# Reshaping a nanobody against ribonuclease P protein component 2

The nanobody covers a patch of strands and neighbouring loops on ribonuclease P protein component 2 from Halobacteria. The surface mixes hydrophobic side chains, polar groups and exposed backbone.

Target: MKHLPKHLQPRYRYLAVEFTLAHERSVTREEFQKACWVSARQLLGDTGSANCGLQVVKFTFNNEHGKAIVRVRRNTESKARAAIACIAKISDTPAFIFIRGTSGTVRSCEEKYLHGPSL

Starting nanobody: QVQLQESGGGLVQAGGSLRLSCAASGSSFSFNRMGWYRQAPGKQREFVAISHLGRIMYAGSVKGRFTISRDNAKNTVYLQMNSLEPEDTAVYYCNVRRGSISYWGQGTQVTVSA

In silico complex, binder last:
Amino acid sequence: MKHLPKHLQPRYRYLAVEFTLAHERSVTREEFQKACWVSARQLLGDTGSANCGLQVVKFTFNNEHGKAIVRVRRNTESKARAAIACIAKISDTPAFIFIRGTSGTVRSCEEKYLHGPSL
Amino acid sequence: QVQLQESGGGLVQAGGSLRLSCAASGSSFSFNRMGWYRQAPGKQREFVAISHLGRIMYAGSVKGRFTISRDNAKNTVYLQMNSLEPEDTAVYYCNVRRGSISYWGQGTQVTVSA
Repeated sequence: MKHLPKHLQPRYRYLAVEFTLAHERSVTREEFQKACWVSARQLLGDTGSANCGLQVVKFTFNNEHGKAIVRVRRNTESKARAAIACIAKISDTPAFIFIRGTSGTVRSCEEKYLHGPSL
Repeated sequence: QVQLQESGGGLVQAGGSLRLSCAASGSSFSFNRMGWYRQAPGKQREFVAISHLGRIMYAGSVKGRFTISRDNAKNTVYLQMNSLEPEDTAVYYCNVRRGSISYWGQGTQVTVSA
């Protein structure tokens, strides 16, 4: 995949993200999405964050523990990973963020990183 | 199946210190997250200190005064509380997690008199 000609390479990469909250509350997909966008803008600026095309495409939340798949444009994976790792809180709630890994498809991301036990 | 035994609470004068302990039994599993929460009368339970996969977080009100530590071999988490203030008066709860499953202790009372 990585060594294919550019017109044959996937347009997106998928990051597996787990997070846990310090407080008892629920977190919506929209709140997590916003936390990602805010961090990306702070770290990369308006243009850099827009270039990532960061989008939460899978989201589950249970018992103060969240699992998400974040889609980013290819060639922005490292910057997007850094932005997500820098998230210290989701809305007003302190959180631990763990990036499990990355993949070229949502299915592979789920199977490799989100199938097993929660962190 | 998992049982948590908290100890070390009590009455102390302002400026004093206490050390809380919480031992987990009934399972040989290591816990990814261990921590302390507290609930004062008329208030919602709030986090105090959390240790998760080698990372530590403190509530702003206790940072610099409280220290969380853990002994994985004994499945025990500690909270060293220094420079105690009357506002620290609360029931302190031990919390441990394995993955998304959370276990809570019964609580130990800490009372800080002026």

All structures and binding changes here come from a computational model of the interface, not from measurement. Numbering is sequential along each chain rather than following an antibody scheme. Swaps are made in the working design, the best binder so far, and target residues are always identified as such.

## Design 1: F31→L + H52→F + G99→S

Is this variant expected to keep, gain or lose binding?

Prediction: Likely to gain binding. In CDR2, F52 gives up histidine's hydrogen bond to the target's L119 backbone but packs against target T20, F96, F98 and L119, a largely nonpolar patch that plausibly suits phenylalanine. Position 31 makes no steady contact and 99 only grazes the target, though no swap is tested alone. All three carry forward.

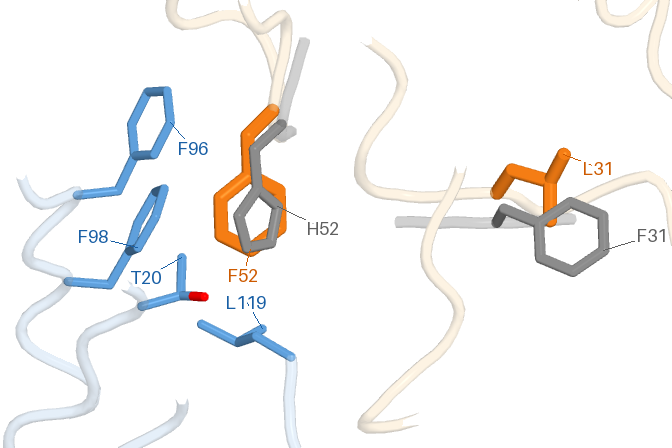
H52→F and F31→L, with old side chains gray, new ones orange, and target T20, F96, F98 and L119 blue. Each close-up shows one of several predicted models, with close polar atoms joined by dashes; the discussion ignores those that don't recur across predictions.

## Design 2: M57→F + I101→Q

How do these swaps alter recognition of the target?

Prediction: Recognition improves. In CDR2, M57 lies across target P94, A95 and F96, whereas F57 concentrates on that F96, suggesting favorable ring packing. Q101 in CDR3 brushes target N63. The pose shifts, bringing F47 onto target F96 and moving F52 toward target E18. Both swaps join the working design.

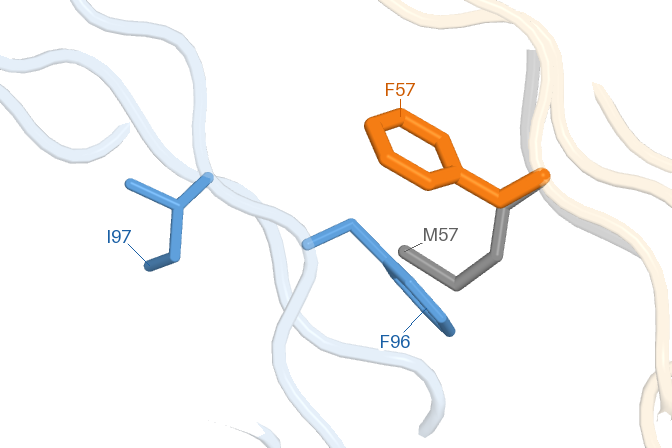
M57→F beside target F96 and I97, with the old binder overlaid on the new pose.

## Design 3: N32→H + F52→H

How should this variant rank against the working design?

Prediction: Far below it. Beforehand, N32 in CDR1 hydrogen-bonds to target E64, and F52 rests against target E18, F19, T20 and H65. The variant cannot be placed reliably, so its contacts offer no explanation.

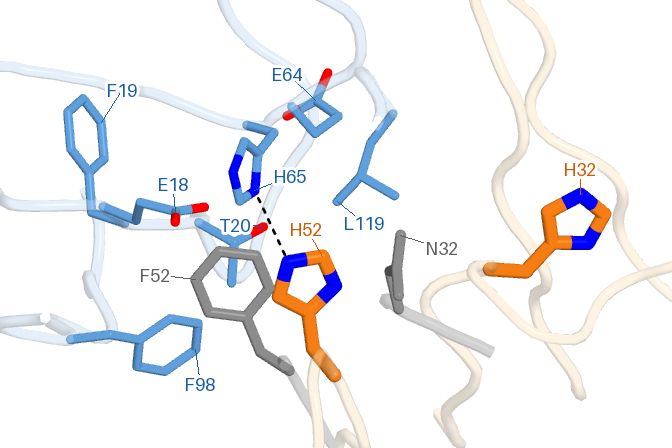
F52→H and N32→H with target E18, F19, T20, E64 and H65.

## Design 4: F52→W

Should we expect binding to hold, rise or fall?

Prediction: Likely to fall sharply. Tryptophan leaves target E18 and reaches target F96, F98 and L119, while the binder shifts and R33 stops packing against target T20. The larger ring may force a poorer overall fit despite its reach.

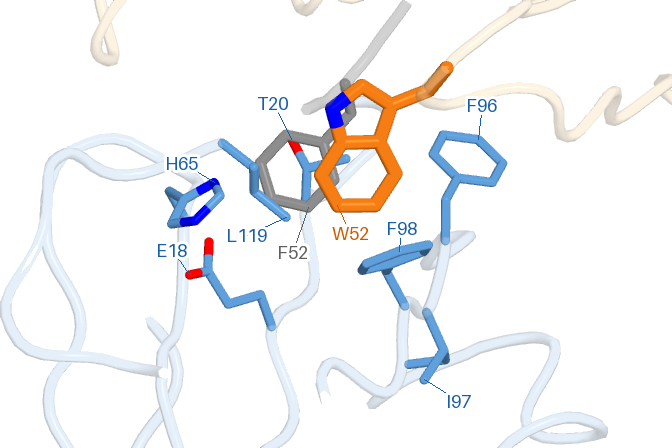
F52→W among target T20, H65, F96, F98 and L119.

## Design 5: F52→H + F57→L + Q101→T

What happens to recognition?

Prediction: It worsens greatly. H52 hydrogen-bonds to target T20, L57 touches target P94 and F96, and T101 has no steady partner. In the shifted pose, F47 leaves target F96. The new bond apparently cannot make up for altered aromatic packing.

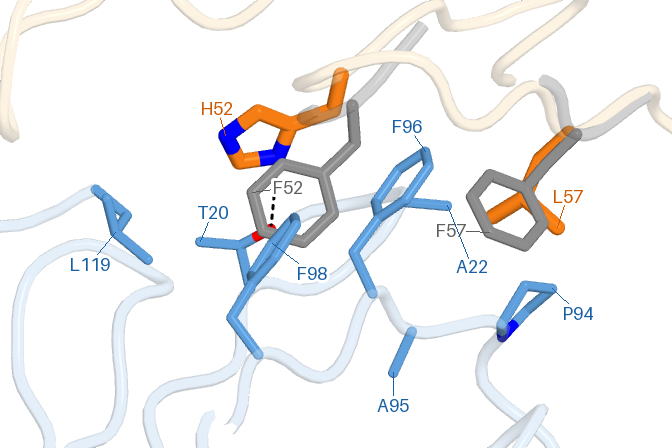
F52→H and F57→L overlaid in the new pose, near target T20, P94 and F96.

## Design 6: N32→Y + F52→L + R97→A

Where does this variant stand against the working design?

Prediction: Far below it, with no dependable pose. Alanine removes the CDR3 arginine that bonds to the backbone of target L21 and A22. That may be costly, but N32 and F52 also make contacts, so the cause is unresolved.

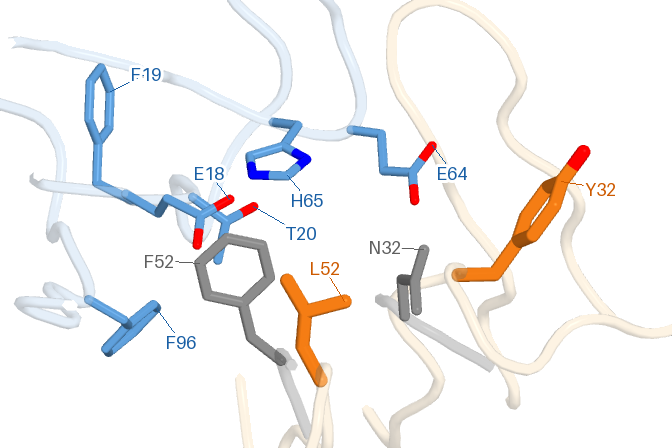
F52→L and N32→Y laid onto the earlier pose, near target E18, T20, E64 and H65.

## Design 7: R55→W + F57→Y

Is binding likely to be kept, gained or lost?

Prediction: Likely to lose binding. Positions 55 and 57 still meet target F98 and F96 respectively, so the local contacts do not explain the decline. Elsewhere, F52 loses target E18 and R97 loses target E24.

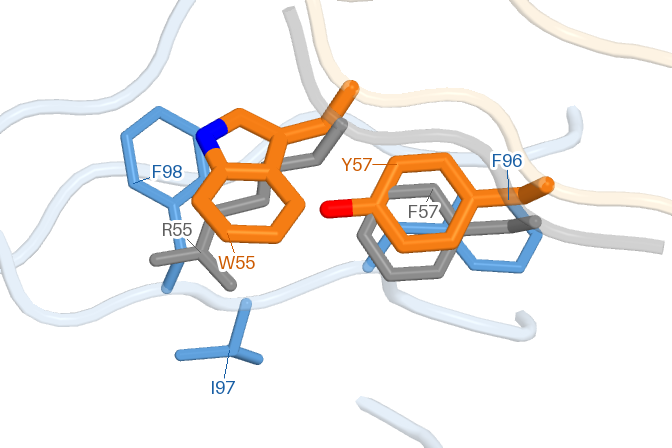
F57→Y and R55→W beside target F96, I97 and F98.

## Design 8: F52→Y + F57→A + R98→K

How does recognition respond?

Prediction: It worsens greatly. The pose shifts, and Y52 bonds to the target's L119 backbone. A57 still touches target F96 but offers much less surface, and position 98 loses its backbone bond to target N63. Any of the swaps could contribute.

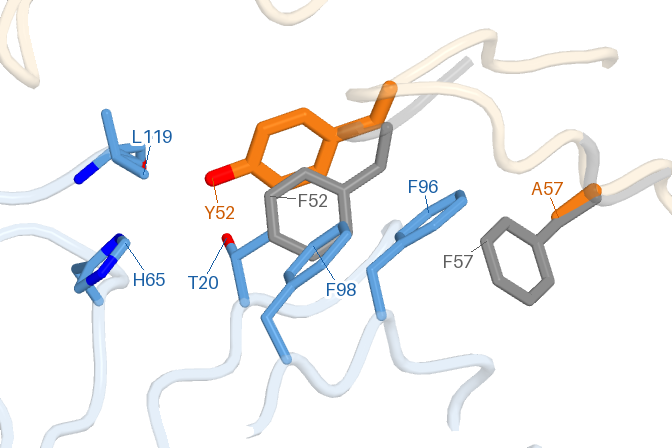
F52→Y and F57→A overlaid in the new pose, with target T20, F96, F98 and L119.

## Design 9: R55→N + F57→Y + S102→E

How does this variant compare with the working design?

Prediction: It ranks far below. S102 in CDR3 hydrogen-bonds to target E24 and N63; glutamate instead puts a negative charge beside that acidic E24. Repulsion is a plausible cause, although the CDR2 swaps, which keep their partners, may also matter.

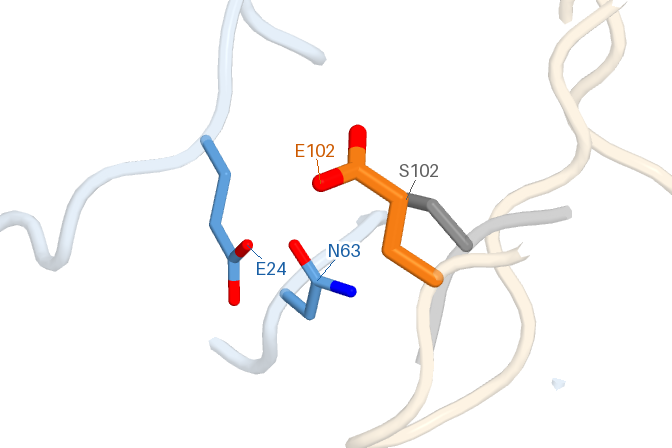
S102→E beside target E24 and N63.

## Design 10: F57→L + R98→L

Would this pair keep, gain or lose binding?

Prediction: Likely to lose a great deal. L57 stays against target F96, but L98 lacks the earlier backbone bond to target N63. The binder also moves, separating F47 from target F96, so the damage may extend beyond the swapped sites.

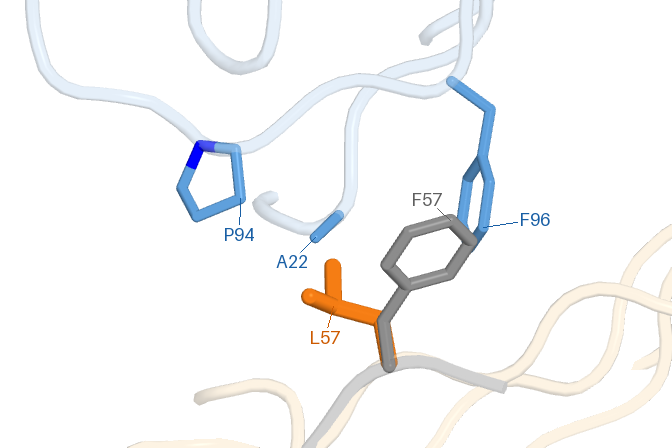
F57→L overlaid in the new pose, near target A22, P94 and F96.

## Design 11: R98→E + S99→G

How does this pair affect recognition?

Prediction: Recognition is about unchanged. Position 98 loses its bond to target N63, but G99 keeps a backbone bond there and adds bonding to target E64. These changes may offset each other. Neither swap is retained.

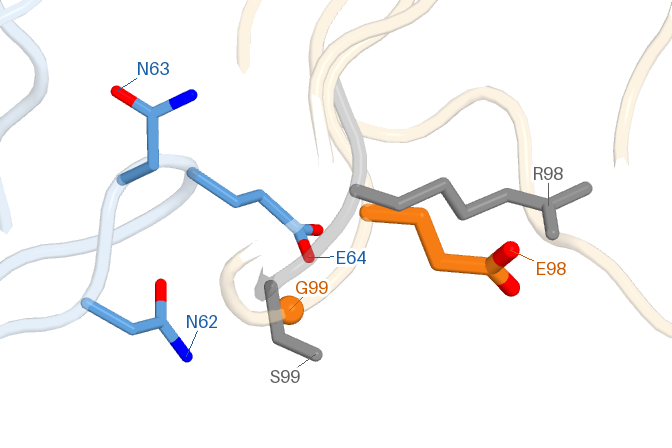
S99→G and R98→E alongside target N62, N63 and E64.

## Design 12: S99→R

Where should this variant rank?

Prediction: About level with the working design, which stays as it is. Like serine, arginine packs against target N62 and pairs backbone to backbone with target N63, a bond that probably depends little on the side chain.

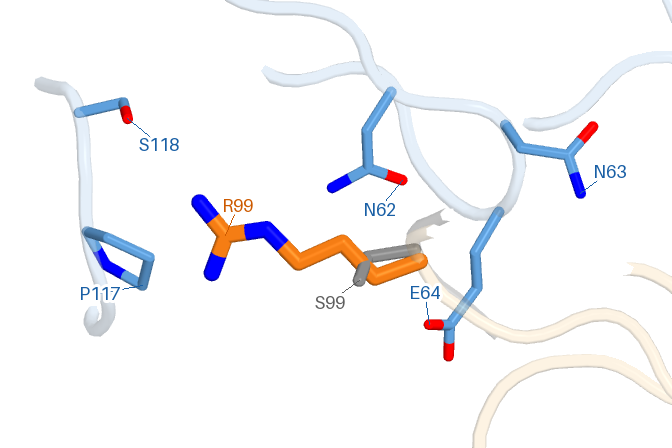
S99→R with target N62, N63, E64, P117 and S118.

## Design 13: F57→L

Is binding expected to hold, strengthen or weaken?

Prediction: Likely to weaken. Leucine keeps target F96 and adds target P94, but the pose shifts and F47 leaves that F96. This lone swap suggests that position 57 benefits from phenylalanine's flat ring beyond simple hydrophobicity.

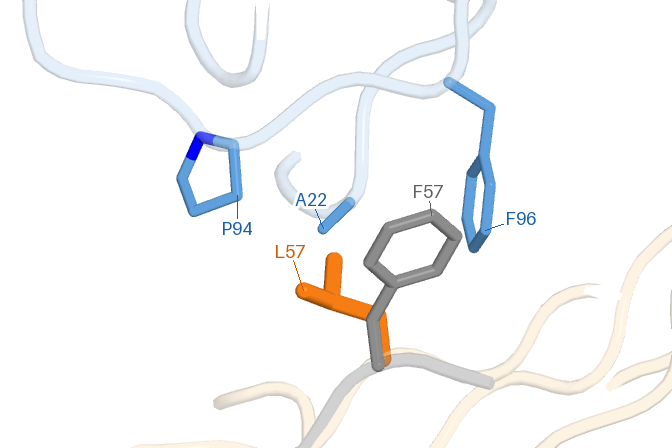
F57→L with target A22, P94 and F96, the old binder overlaid on the new pose.

## Design 14: R97→L + Q101→L + S102→D

What do these CDR3 swaps do to recognition?

Prediction: It worsens greatly, and no reliable pose emerges. Leucine cannot reproduce R97's side-chain hydrogen bonds, and D102 might repel target E24, but both explanations are inferred from the earlier structure, where Q101 makes only a glancing contact.

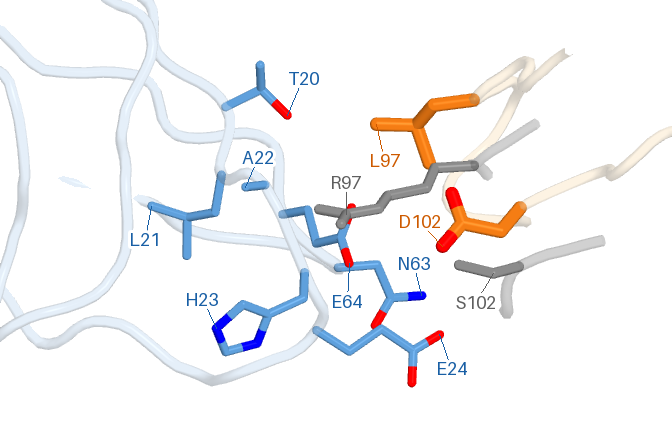
R97→L and S102→D with target L21, A22, E24 and N63.

## Design 15: L53→I

How should this variant rank against the working design?

Prediction: Above it. In CDR2, L53 touches target E18 and H65, whereas I53 has no steady contact. The binder resettles, with Y37 against target A22 and H23, and both F52 and F57 against target F96 and F98. Isoleucine branches nearer the backbone and may help indirectly by favoring this pose. The swap carries forward.

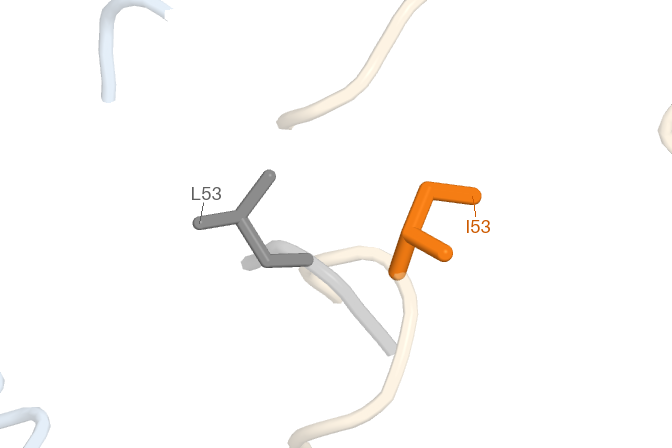
L53→I overlaid in the new pose, with no target residue close enough to draw.

## Design 16: F57→M

Is this variant likely to keep, gain or lose binding?

Prediction: Likely to lose heavily. Methionine trades target F98 for target P94 and A95, and the shifted pose takes F47 off target P94 and F96. A flexible chain seems a poor substitute for the ring.

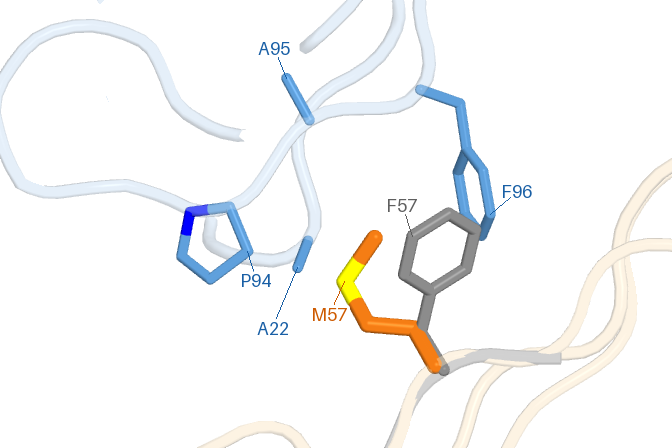
F57→M overlaid in the new pose, beside target A22, P94, A95 and F96.

## Design 17: F52→H + F57→L

How does recognition change, if at all?

Prediction: It worsens greatly. Position 52 loses target L119, position 57 exchanges target F98 for target P94, and F47 leaves target F96. Together, the swaps appear to loosen the hydrophobic cluster.

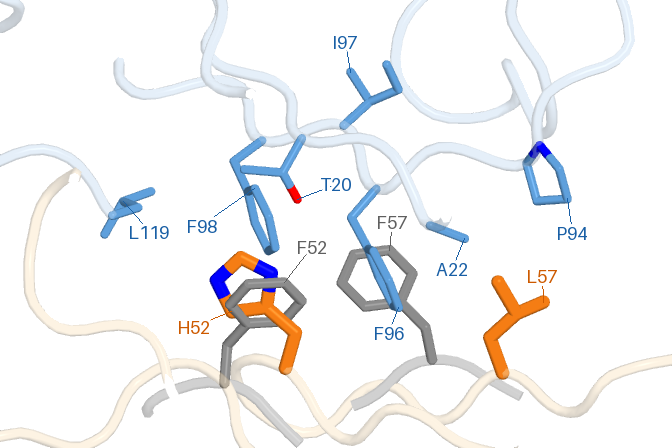
F52→H and F57→L among target T20, P94, F96, F98 and L119.

## Design 18: F52→V + S102→T

Where does this pair stand against the working design?

Prediction: Far below it. Valine keeps target F98 and L119 but no longer reaches target T20 or F96, and T102 loses serine's faint contact with target E24. Reduced packing at 52 is the likelier cause, though it is not isolated.

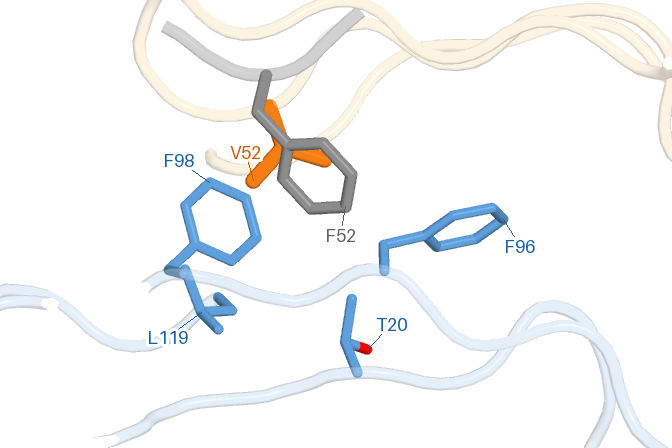
F52→V beside target T20, F96, F98 and L119.

## What this target wants from a binder

The best design overall carries F31→L + H52→F + L53→I + M57→F + G99→S + I101→Q. It has a confidently modelled interface and is predicted to bind far better than the start.

Final nanobody: QVQLQESGGGLVQAGGSLRLSCAASGSSFSLNRMGWYRQAPGKQREFVAISFIGRIFYAGSVKGRFTISRDNAKNTVYLQMNSLEPEDTAVYYCNVRRSSQSYWGQGTQVTVSA

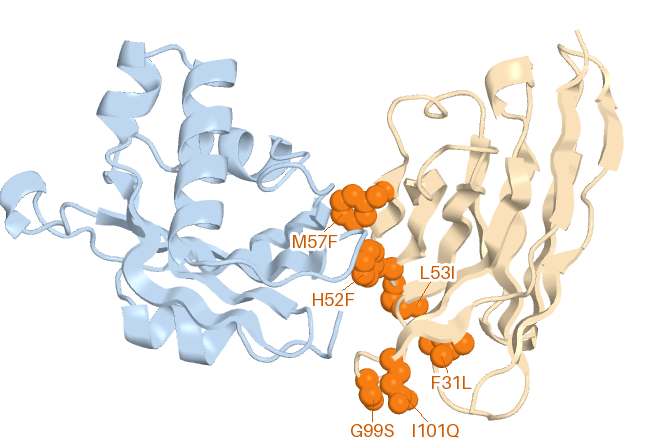
The final complex, with the target pale blue, the binder pale orange and the changed side chains as orange spheres.

The predictions favor an aromatic cluster around target F96 and F98: phenylalanine at binder positions 52 and 57, supported by F47, I50 and R55, with isoleucine at 53. Around it, polar side chains bond to exposed backbone: N32 to target S118, R33 to target L21, Y37 to target A22, R55 to target I97 and S100 to target N63. Position 99 appears tolerant.

The predictions disfavor tryptophan at 52 and leucine or methionine at 57, each tested alone. Other departures from these phenylalanines, removal of R97, and an acidic residue at 102 near target E24 also look best avoided, though that evidence comes only from combined swaps.